# Reading a minibinder's interface with a pilus chaperone

A phenylalanine on one of the target's strands offers a broad aromatic face in a site built from strands and loops. The target is a pili assembly chaperone N-terminal domain-containing protein from Enterobacterales, and its partner is a 78-residue minibinder.

Target sequence: MDIASQDRASLITLFNMSDETSNLQVRVFKWTQSNGNDNLTDTDDIIASPPFITLPPGGSFNFRVVRTNDAKVNAEQSYRVIIDELPKPQDKRSIGTGVGILIRNSLPLFVVNDSAIPKVQPSISDSGLIMTNNGTRHALLSDVEITNLNTQKKLRLTVNTVNGYVLQNSYKNYPIARGFYIPGDKYQVTYKVNRQPEKSTL

Starting binder: MLYRNESAEVILRRLDDDARRVTIVPFFLEPGKRFDVQVLDAEDQRLLERTRVRFRSPDDPFRVPFRGTERIVTFERL

Co-folded model of the target and the binder:
């Protein structure tokens, strides 16, 4: 989900398809990556309006994510919209004696300049495959495979939308199988950046 | 203007052991599009199930069988 840096808000529509009232809490967090880890922190950059929503059975509701400052951004700013379905005393979707399920929706939200681009460079060591993004836009990685060009051995990494985001000016380390990295050997990494195929020789 | 995501992450956390299935209604995804849907283990993100689904309306359910654990369900537009 993108908001152009000149825009103020985006609208999100919620639907309650159940026969019970749904109570939702909406929050927006600043999303950063440091030391290869994802972090969510409180922010005033974007607010959800309203932050609490009660949906009657079969109902719909529009809420807004609103920027508190309309200044243009140089590098992409990243956020998560967290929509929690609050537990009920009795949930007909479960057979338990109380609240059975907590459901959290996590939606990526980016405030982006039109000129922002990813700039991904892989590197490999015995600690793993490091994917560094020196660009001004996020990279969503997928289909990551390493080939040792000396042995022809291949390693396909588990990279998905949970762990595949490398934010602007950030990096992630993807562990590799013990013994796969041989110092002095040459490697090819094939991957996608935002669905576009890429290839690097290391 | 209505906004539809091309990708989403749904985190399911079971608070008791009684429920055997959770139904997700992915109202935030663009209807009429195909999605790659993955069910992951929440701790190590190991792939447990994968399917490709078209959601024809915002009220089409997606059913996730699980017990007594946390699951992550990802939706990525094809």
């Amino acid at each position: 989900m993108d908001i152009a840096s000149q825009d103020r808000a985006s609208l999100i529509t919620l639907f309650n398809m159940s026969d019970e009232t749904s109570n939702l809490q909406v929050r927006v967090f600043k999303w950063t990556q440091s030391n290869g880890n994802d972090n969510l922190t409180d922010t005033d950059d974007i607010i959800a309006s309203p932050p609490f929503i009660t949906l009657p059975p079969g109902g719909s509701f529009n809420f807004r994510v609103v920027r508190t400052n309309d200044a243009k951004v140089n590098a992409e700013q990243s956020y998560r919209v967290i929509i929690d379905e609050l537990p009920k005393p009795q949930d007909k979707r479960s057979i338990g004696t109380g609240v059975g399920i907590l459901i959290r929706n996590s939606l990526p939200l980016f405030v982006v300049n039109d000129s922002a681009i990813p700039k991904v460079q892989p590197s490999i060591s015995d600690s793993g495959l490091i994917m560094t993004n020196n660009g001004t836009r996020h990279a969503l990685l997928s289909d990551v495979e390493i080939t040792n060009l000396n042995t022809q051995k291949k390693l396909r990494l588990t990279v998905n939308t949970v762990n595949g985001y490398v934010l602007q000016n950030s990096y992630k380390n993807y562990p590799i199988a013990r013994g796969f990295y041989i110092p002095g050997d040459k490697y090819q990494v094939t991957y996608k950046v935002n669905r576009q195929p890429e290839k690097s020789t290391l | 203007m209505l906004y539809r995501n091309e990708s989403a992450e749904v985190i399911l956390r079971r608070l008791d052991d009684d429920a055997r299935r959770v139904t997700i209604v992915p109202f935030f995804l663009e209807p009429g599009k195909r999605f790659d849907v993955q069910v992951l283990d929440a701790e190590d993100q190991r792939l447990l199930e994968r399917t490709r689904v078209r959601f024809r309306s915002p009220d089409d359910p997606f059913r996730v069988p699980f017990r007594g654990t946390e699951r992550i369900v990802t939706f990525e537009r094809l």

All structures and outcomes here are computed, so they are plausible predictions that no measurement has checked. Each design is made from the current lead, initially the starting binder.

## The first strand and its flanking loops

Is N5Q/A8Q/D18N a poorer binder than the current lead? Yes, it is predicted to be poorer. Binder Asn5 and Ala8 only graze the target around Leu107, and Asp18 has no stable contact. The variant cannot be placed reliably, which these faint contacts do not explain.

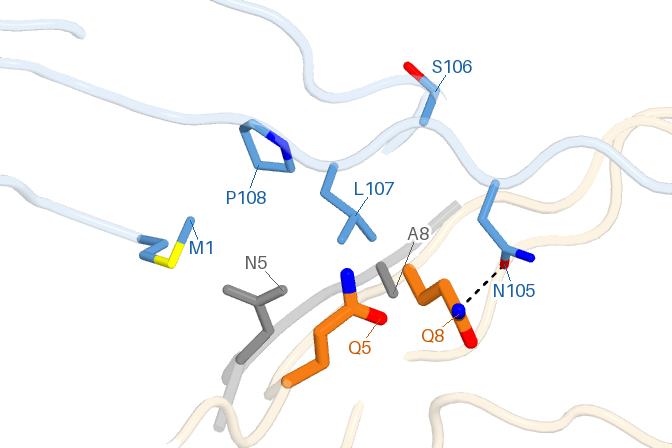
N5Q and A8Q, with old side chains gray and new ones orange, near target Met1, Leu107 and Pro108 in blue. In every panel, a dashed line is a polar contact in that particular model; only those that persist from model to model count as bonds in the text.

Is it true that I11D weakens binding? Yes, according to the prediction. Binder Ile11 pairs its backbone with target Arg104 and rests against that residue, whereas the variant has no dependable placement. Aspartate complements arginine's charge, but may sacrifice useful nonpolar packing and strand preference.

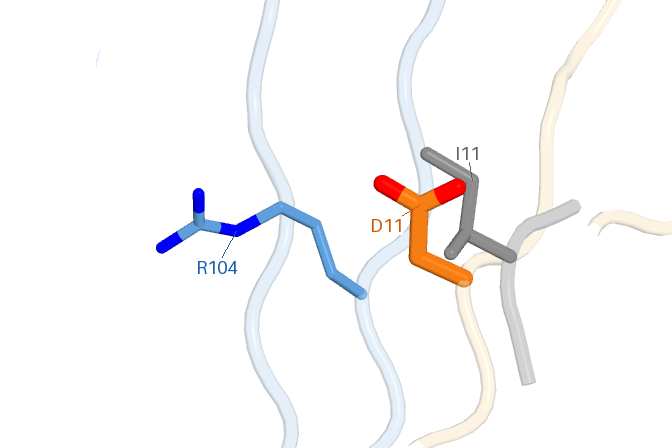
I11D beside target Arg104.

If built, would L15R beat the current lead? Probably not; it is expected to fall short. Binder Leu15, in a loop, nestles against target Val99, Gly100 and Leu102 and shares a backbone hydrogen bond with Gly100. Arginine merely brushes target Gln90, Gly96 and Gly98 as the binder shifts, suggesting that this nonpolar patch suits a charge poorly.

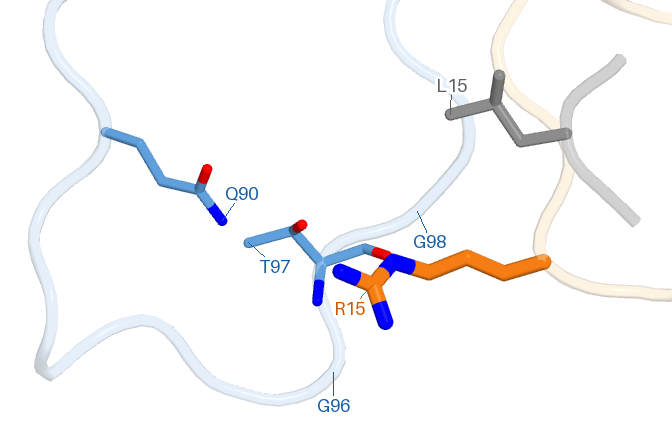
L15R near target Gln90, Gly96 and Gly98, with the old binder laid onto the new pose.

## The chain ends and outlying contacts

Does L2E/D59R/T74S bind less well than the current lead? No, it is predicted to bind better and becomes the lead. Binder Glu2 gives up leucine's contact with target Thr13, but loop residue Arg59 lies against target Phe15 and Met17, where aspartate only skimmed Met17. On the last strand, Ser74 turns a faint contact with target Thr161 into a hydrogen bond. Either gain could contribute.

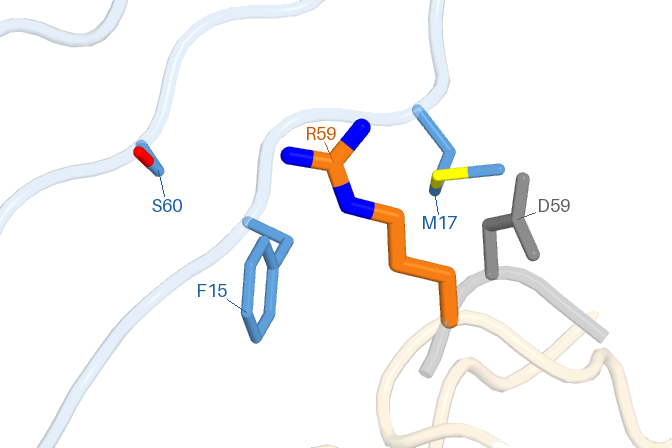
D59R beside target Phe15 and Met17.

Should we believe a colleague who says V22L/R77E/L78R binds more poorly? Yes, the prediction agrees. Binder position 22 still meets target Ile101. Glu77 removes a like-charge pairing with target Arg195 but loses the backbone hydrogen bond and packing there, and Arg78 finds no steady partner. Binder Leu15 also leaves target Leu102, so the cause is uncertain.

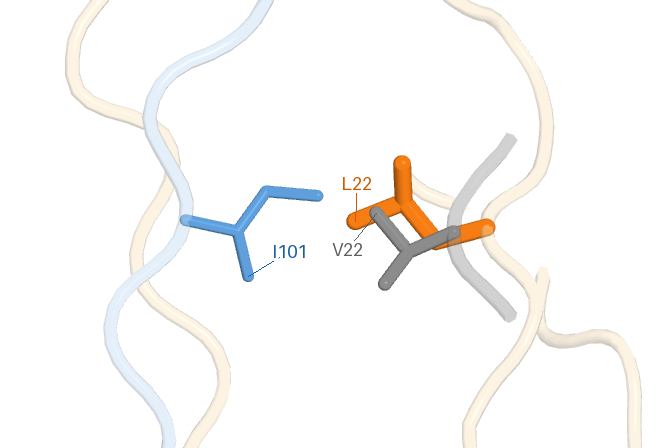
V22L beside target Ile101, with the old binder laid onto the new pose.

Would L15H, once made, outperform the current lead? Probably not; its predicted binding is far worse. Leucine's hold on target Gly100 and Leu102 gives way to a complex with no trustworthy arrangement. A polar ring seems a poor substitute for an aliphatic side chain here.

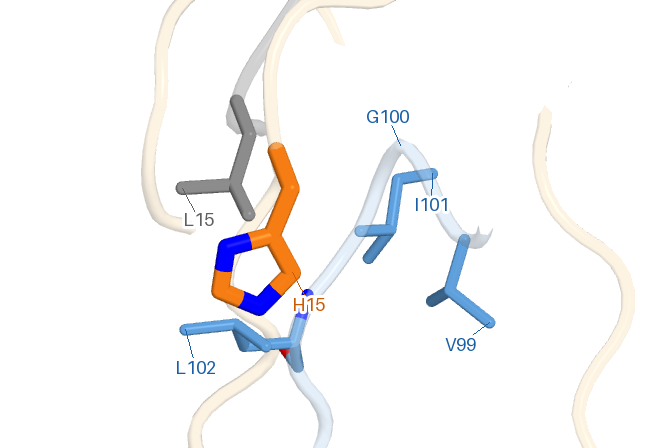
L15H near target Gly100 and Leu102, with the variant laid onto the earlier pose.

Is M1G a poorer binder? No, it is predicted to be far better and is carried forward. Binder Met1 hardly reaches target Leu11, while Gly1 forms a backbone hydrogen bond with it. Binder Tyr3 also gains bonds to the backbones of target Leu11 and Pro108. Removing the side chain may let the terminus settle against the target's strand.

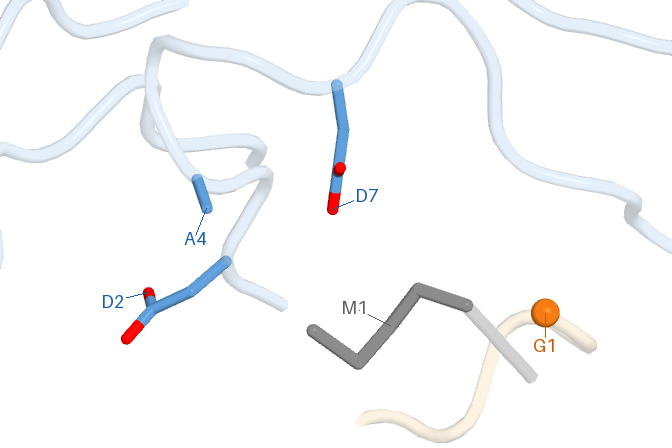
M1G with target Asp2, Ala4 and Asp7.

## The start of the first strand and the loops

Is it true that S7T binds more weakly than the current lead? Yes, as modelled. Both serine and threonine lean on target Thr161 and hydrogen-bond to Tyr165, so local contacts do not explain the result. Farther away, binder Tyr3 loses its hold on target Leu11, Leu107 and Pro108.

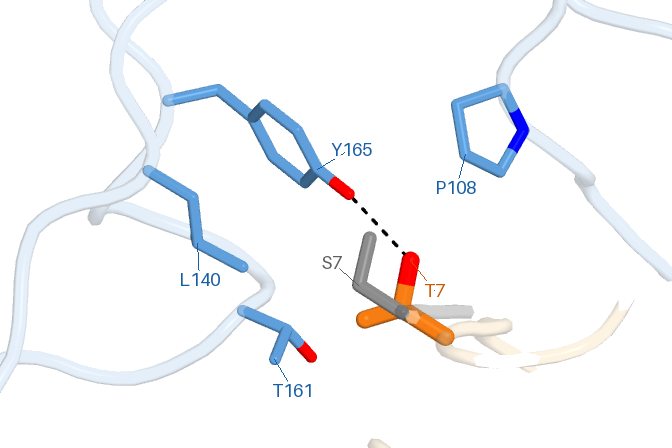
S7T beside target Thr161 and Tyr165.

Assuming E6R/L15S/Q38G were built, would it win? Probably not; it is predicted to fall far short. In the lead, binder Glu6 forms a salt bridge with target Arg195, Leu15 sits against target Leu102, and Gln38 hydrogen-bonds to target Val159 and Asn160. The variant has no reliable placement, perhaps through a mix of charge repulsion, lost packing and lost bonds.

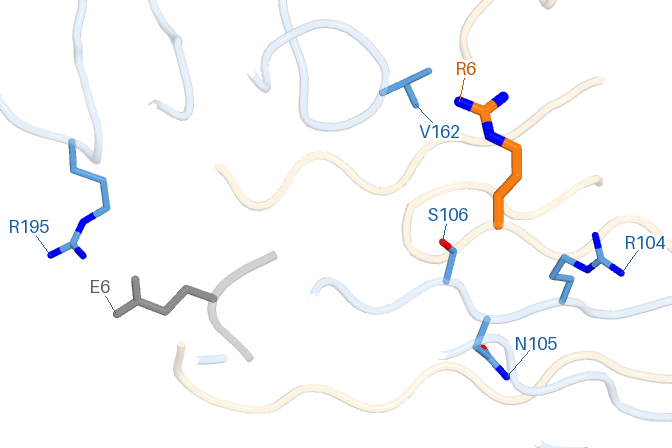
E6R with target Val162 and Arg195, the variant laid onto the earlier pose.

Does F27L make a poorer binder? Yes, a much poorer one in the prediction. Binder Phe27 reaches from a loop to target Leu14, Phe15 and Ile83. Leucine instead meets target Asn16, Leu24 and Glu85 and bonds to Phe15 through its backbone. The aromatic ring may be what keeps this loop on the hydrophobic patch.

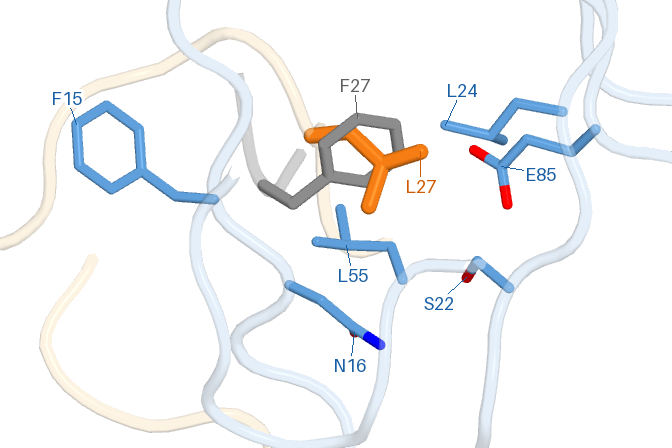
F27L near target Phe15, Asn16, Leu24 and Glu85, with the old binder laid onto the new pose.

Does R4Y/S7T/L47V weaken binding, as a colleague might suspect? No, predicted binding is stronger, and this becomes the current lead. Binder Tyr4 grazes target Met1 where arginine had no partner, Thr7 keeps serine's contacts, and Val47 drops a faint contact with target Thr158. Binder Asn5, Ile24 and Phe27 gain contacts with target Pro108, Ile103 and Ile12, respectively. Since S7T alone does worse, the gain presumably depends on one or both companions.

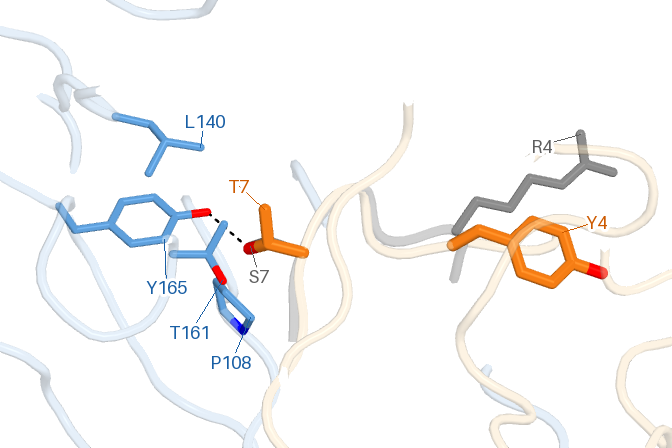
S7T and R4Y, with target Pro108, Thr161 and Tyr165.

Would F27L, built on this new lead, beat it? Probably not; it is expected to bind far worse. Binder Phe27 now spans target Ile12, Leu14, Phe15, Ile83 and Asn105, while leucine retains only Phe15. Hydrophobicity alone apparently cannot replace the ring's breadth.

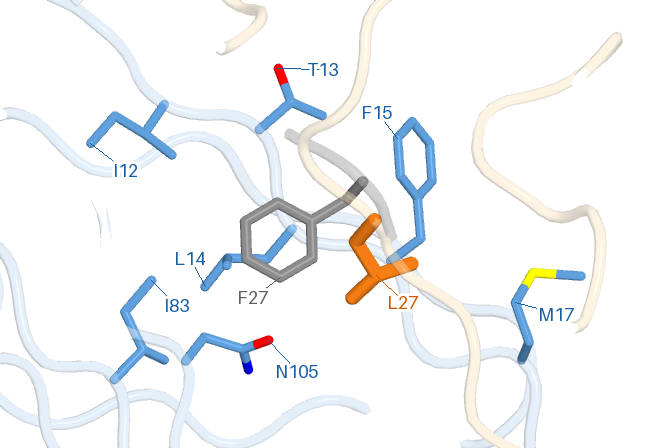
F27L among target Ile12, Leu14, Phe15, Ile83 and Asn105.

## The paired strands and their surroundings

Is Y4R/E9I/V10I poorer than the current lead? Yes, its computed binding is far poorer. Binder Ile9 preserves the backbone pairing with target Ser106 but cannot make glutamate's salt bridge to target Arg80. Arg4 loses a light touch on target Met1, and position 10 stays marginal. The missing bridge is a plausible cause, though it is not isolated.

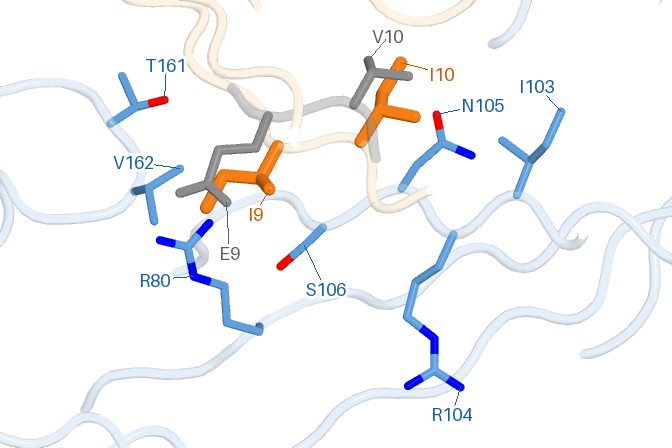
E9I and V10I near target Arg80, Arg104 and Ser106.

Is it true that A8F/R13W/R77D binds more poorly? Yes, by a wide predicted margin. Yet each mutation adds contact: binder Phe8 with target Leu107, Trp13 with target Leu102 and Arg104, and Asp77 through a salt bridge to target Arg195. Meanwhile binder Glu6 loses its own bridge to that arginine and Asn5 its bond to target Pro108, which may outweigh the gains.

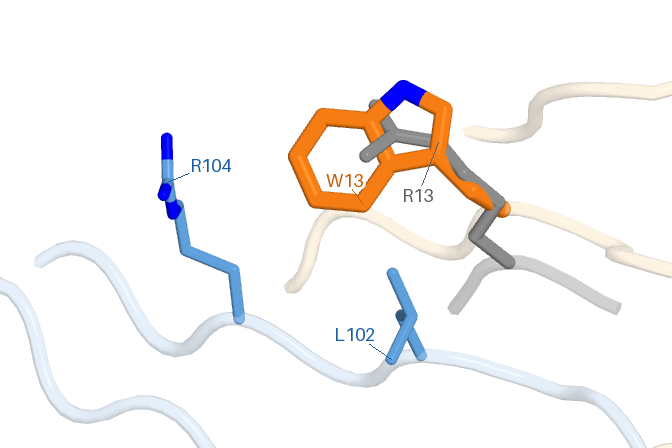
R13W beside target Leu102 and Arg104.

If made, would D17P/P58R/R59T overtake the current lead? Probably not; weaker binding is predicted. Binder positions 58 and 59 keep their contacts on the target's Phe15 and Met17 patch, but Pro17 loses aspartate's packing against target Gly100 and Ile101. Proline's rigidity may disturb this loop, though the other mutations could matter too.

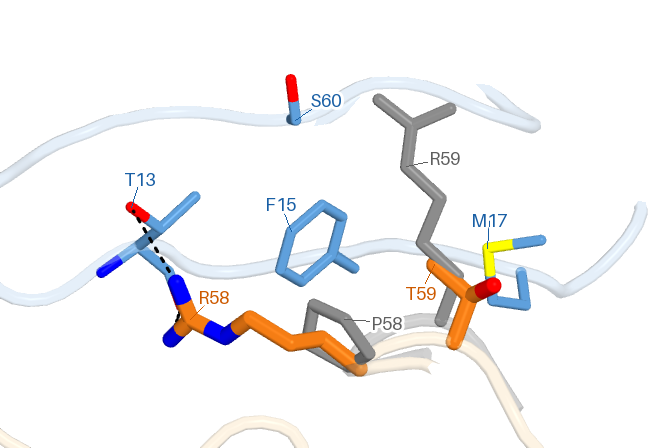
R59T and P58R near target Phe15 and Met17.

Is E6Q/I11F/F27I a weaker binder? Yes, it is modelled as weaker. Binder Phe11 keeps its hold on target Arg104 and adds Ser106, but neutral Gln6 forfeits the bridge to target Arg195. Ile27 meets target Asn105 and Leu107, leaving most of the ring's former patch. Both losses could count.

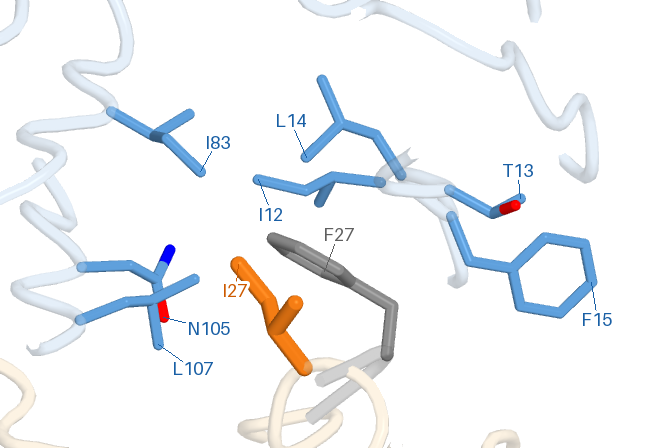
F27I with target Phe15, Ile83, Asn105 and Leu107.

Would a colleague's doubts about I11D/D16T/Q45Y hold up? Yes, predicted binding falls. Binder Asp11 keeps the backbone bond to target Arg104 but loses the packing. Thr16 trades aspartate's hydrogen bonds with target Gly98 and Val99 for contact with Gly96, while position 45 stays against target Val162. The decline fits I11D alone, though D16T may add to it.

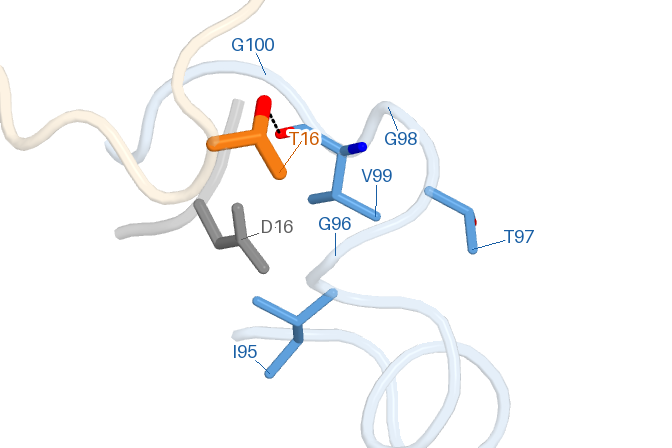
D16T near target Gly96, Gly98 and Val99.

## The whole interface

The best design carries M1G/L2E/R4Y/S7T/L47V/D59R/T74S. It is predicted to bind far better than the start, with a confidently modelled interface.

Final binder: GEYYNETAEVILRRLDDDARRVTIVPFFLEPGKRFDVQVLDAEDQRVLERTRVRFRSPRDPFRVPFRGTERIVSFERL

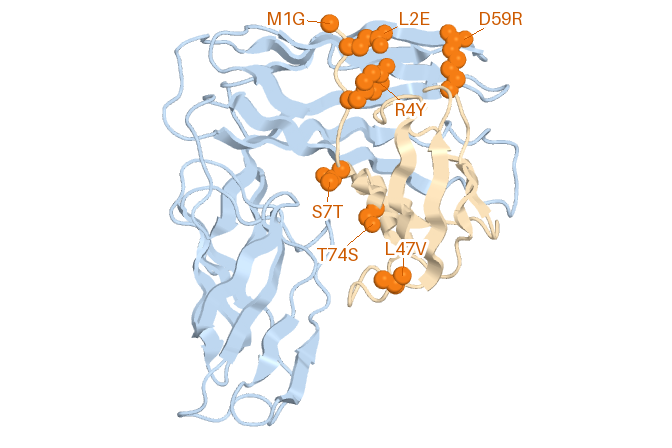
The final complex, with the target pale blue, the binder pale orange and the changed side chains as orange spheres.

The predictions favor a binder strand whose residues 9, 11 and 13 pair with the backbones of target Ser106, Arg104 and Leu102. Around it, they prefer a nonpolar side chain at binder position 11, leucine at 15 and phenylalanine's broad ring at 27. Glycine suits position 1. Less directly, combined mutations support glutamates at 6 and 9 facing target Arg195 and Arg80, Arg59 against target Phe15 and Met17, and a loop at 16 and 17 that stays close to target residues 98 to 101.

They disfavor polar replacements for binder Leu15, aliphatic replacements for Phe27, aspartate at 11, and added bulk or charge that comes at the cost of established hydrogen bonds and salt bridges.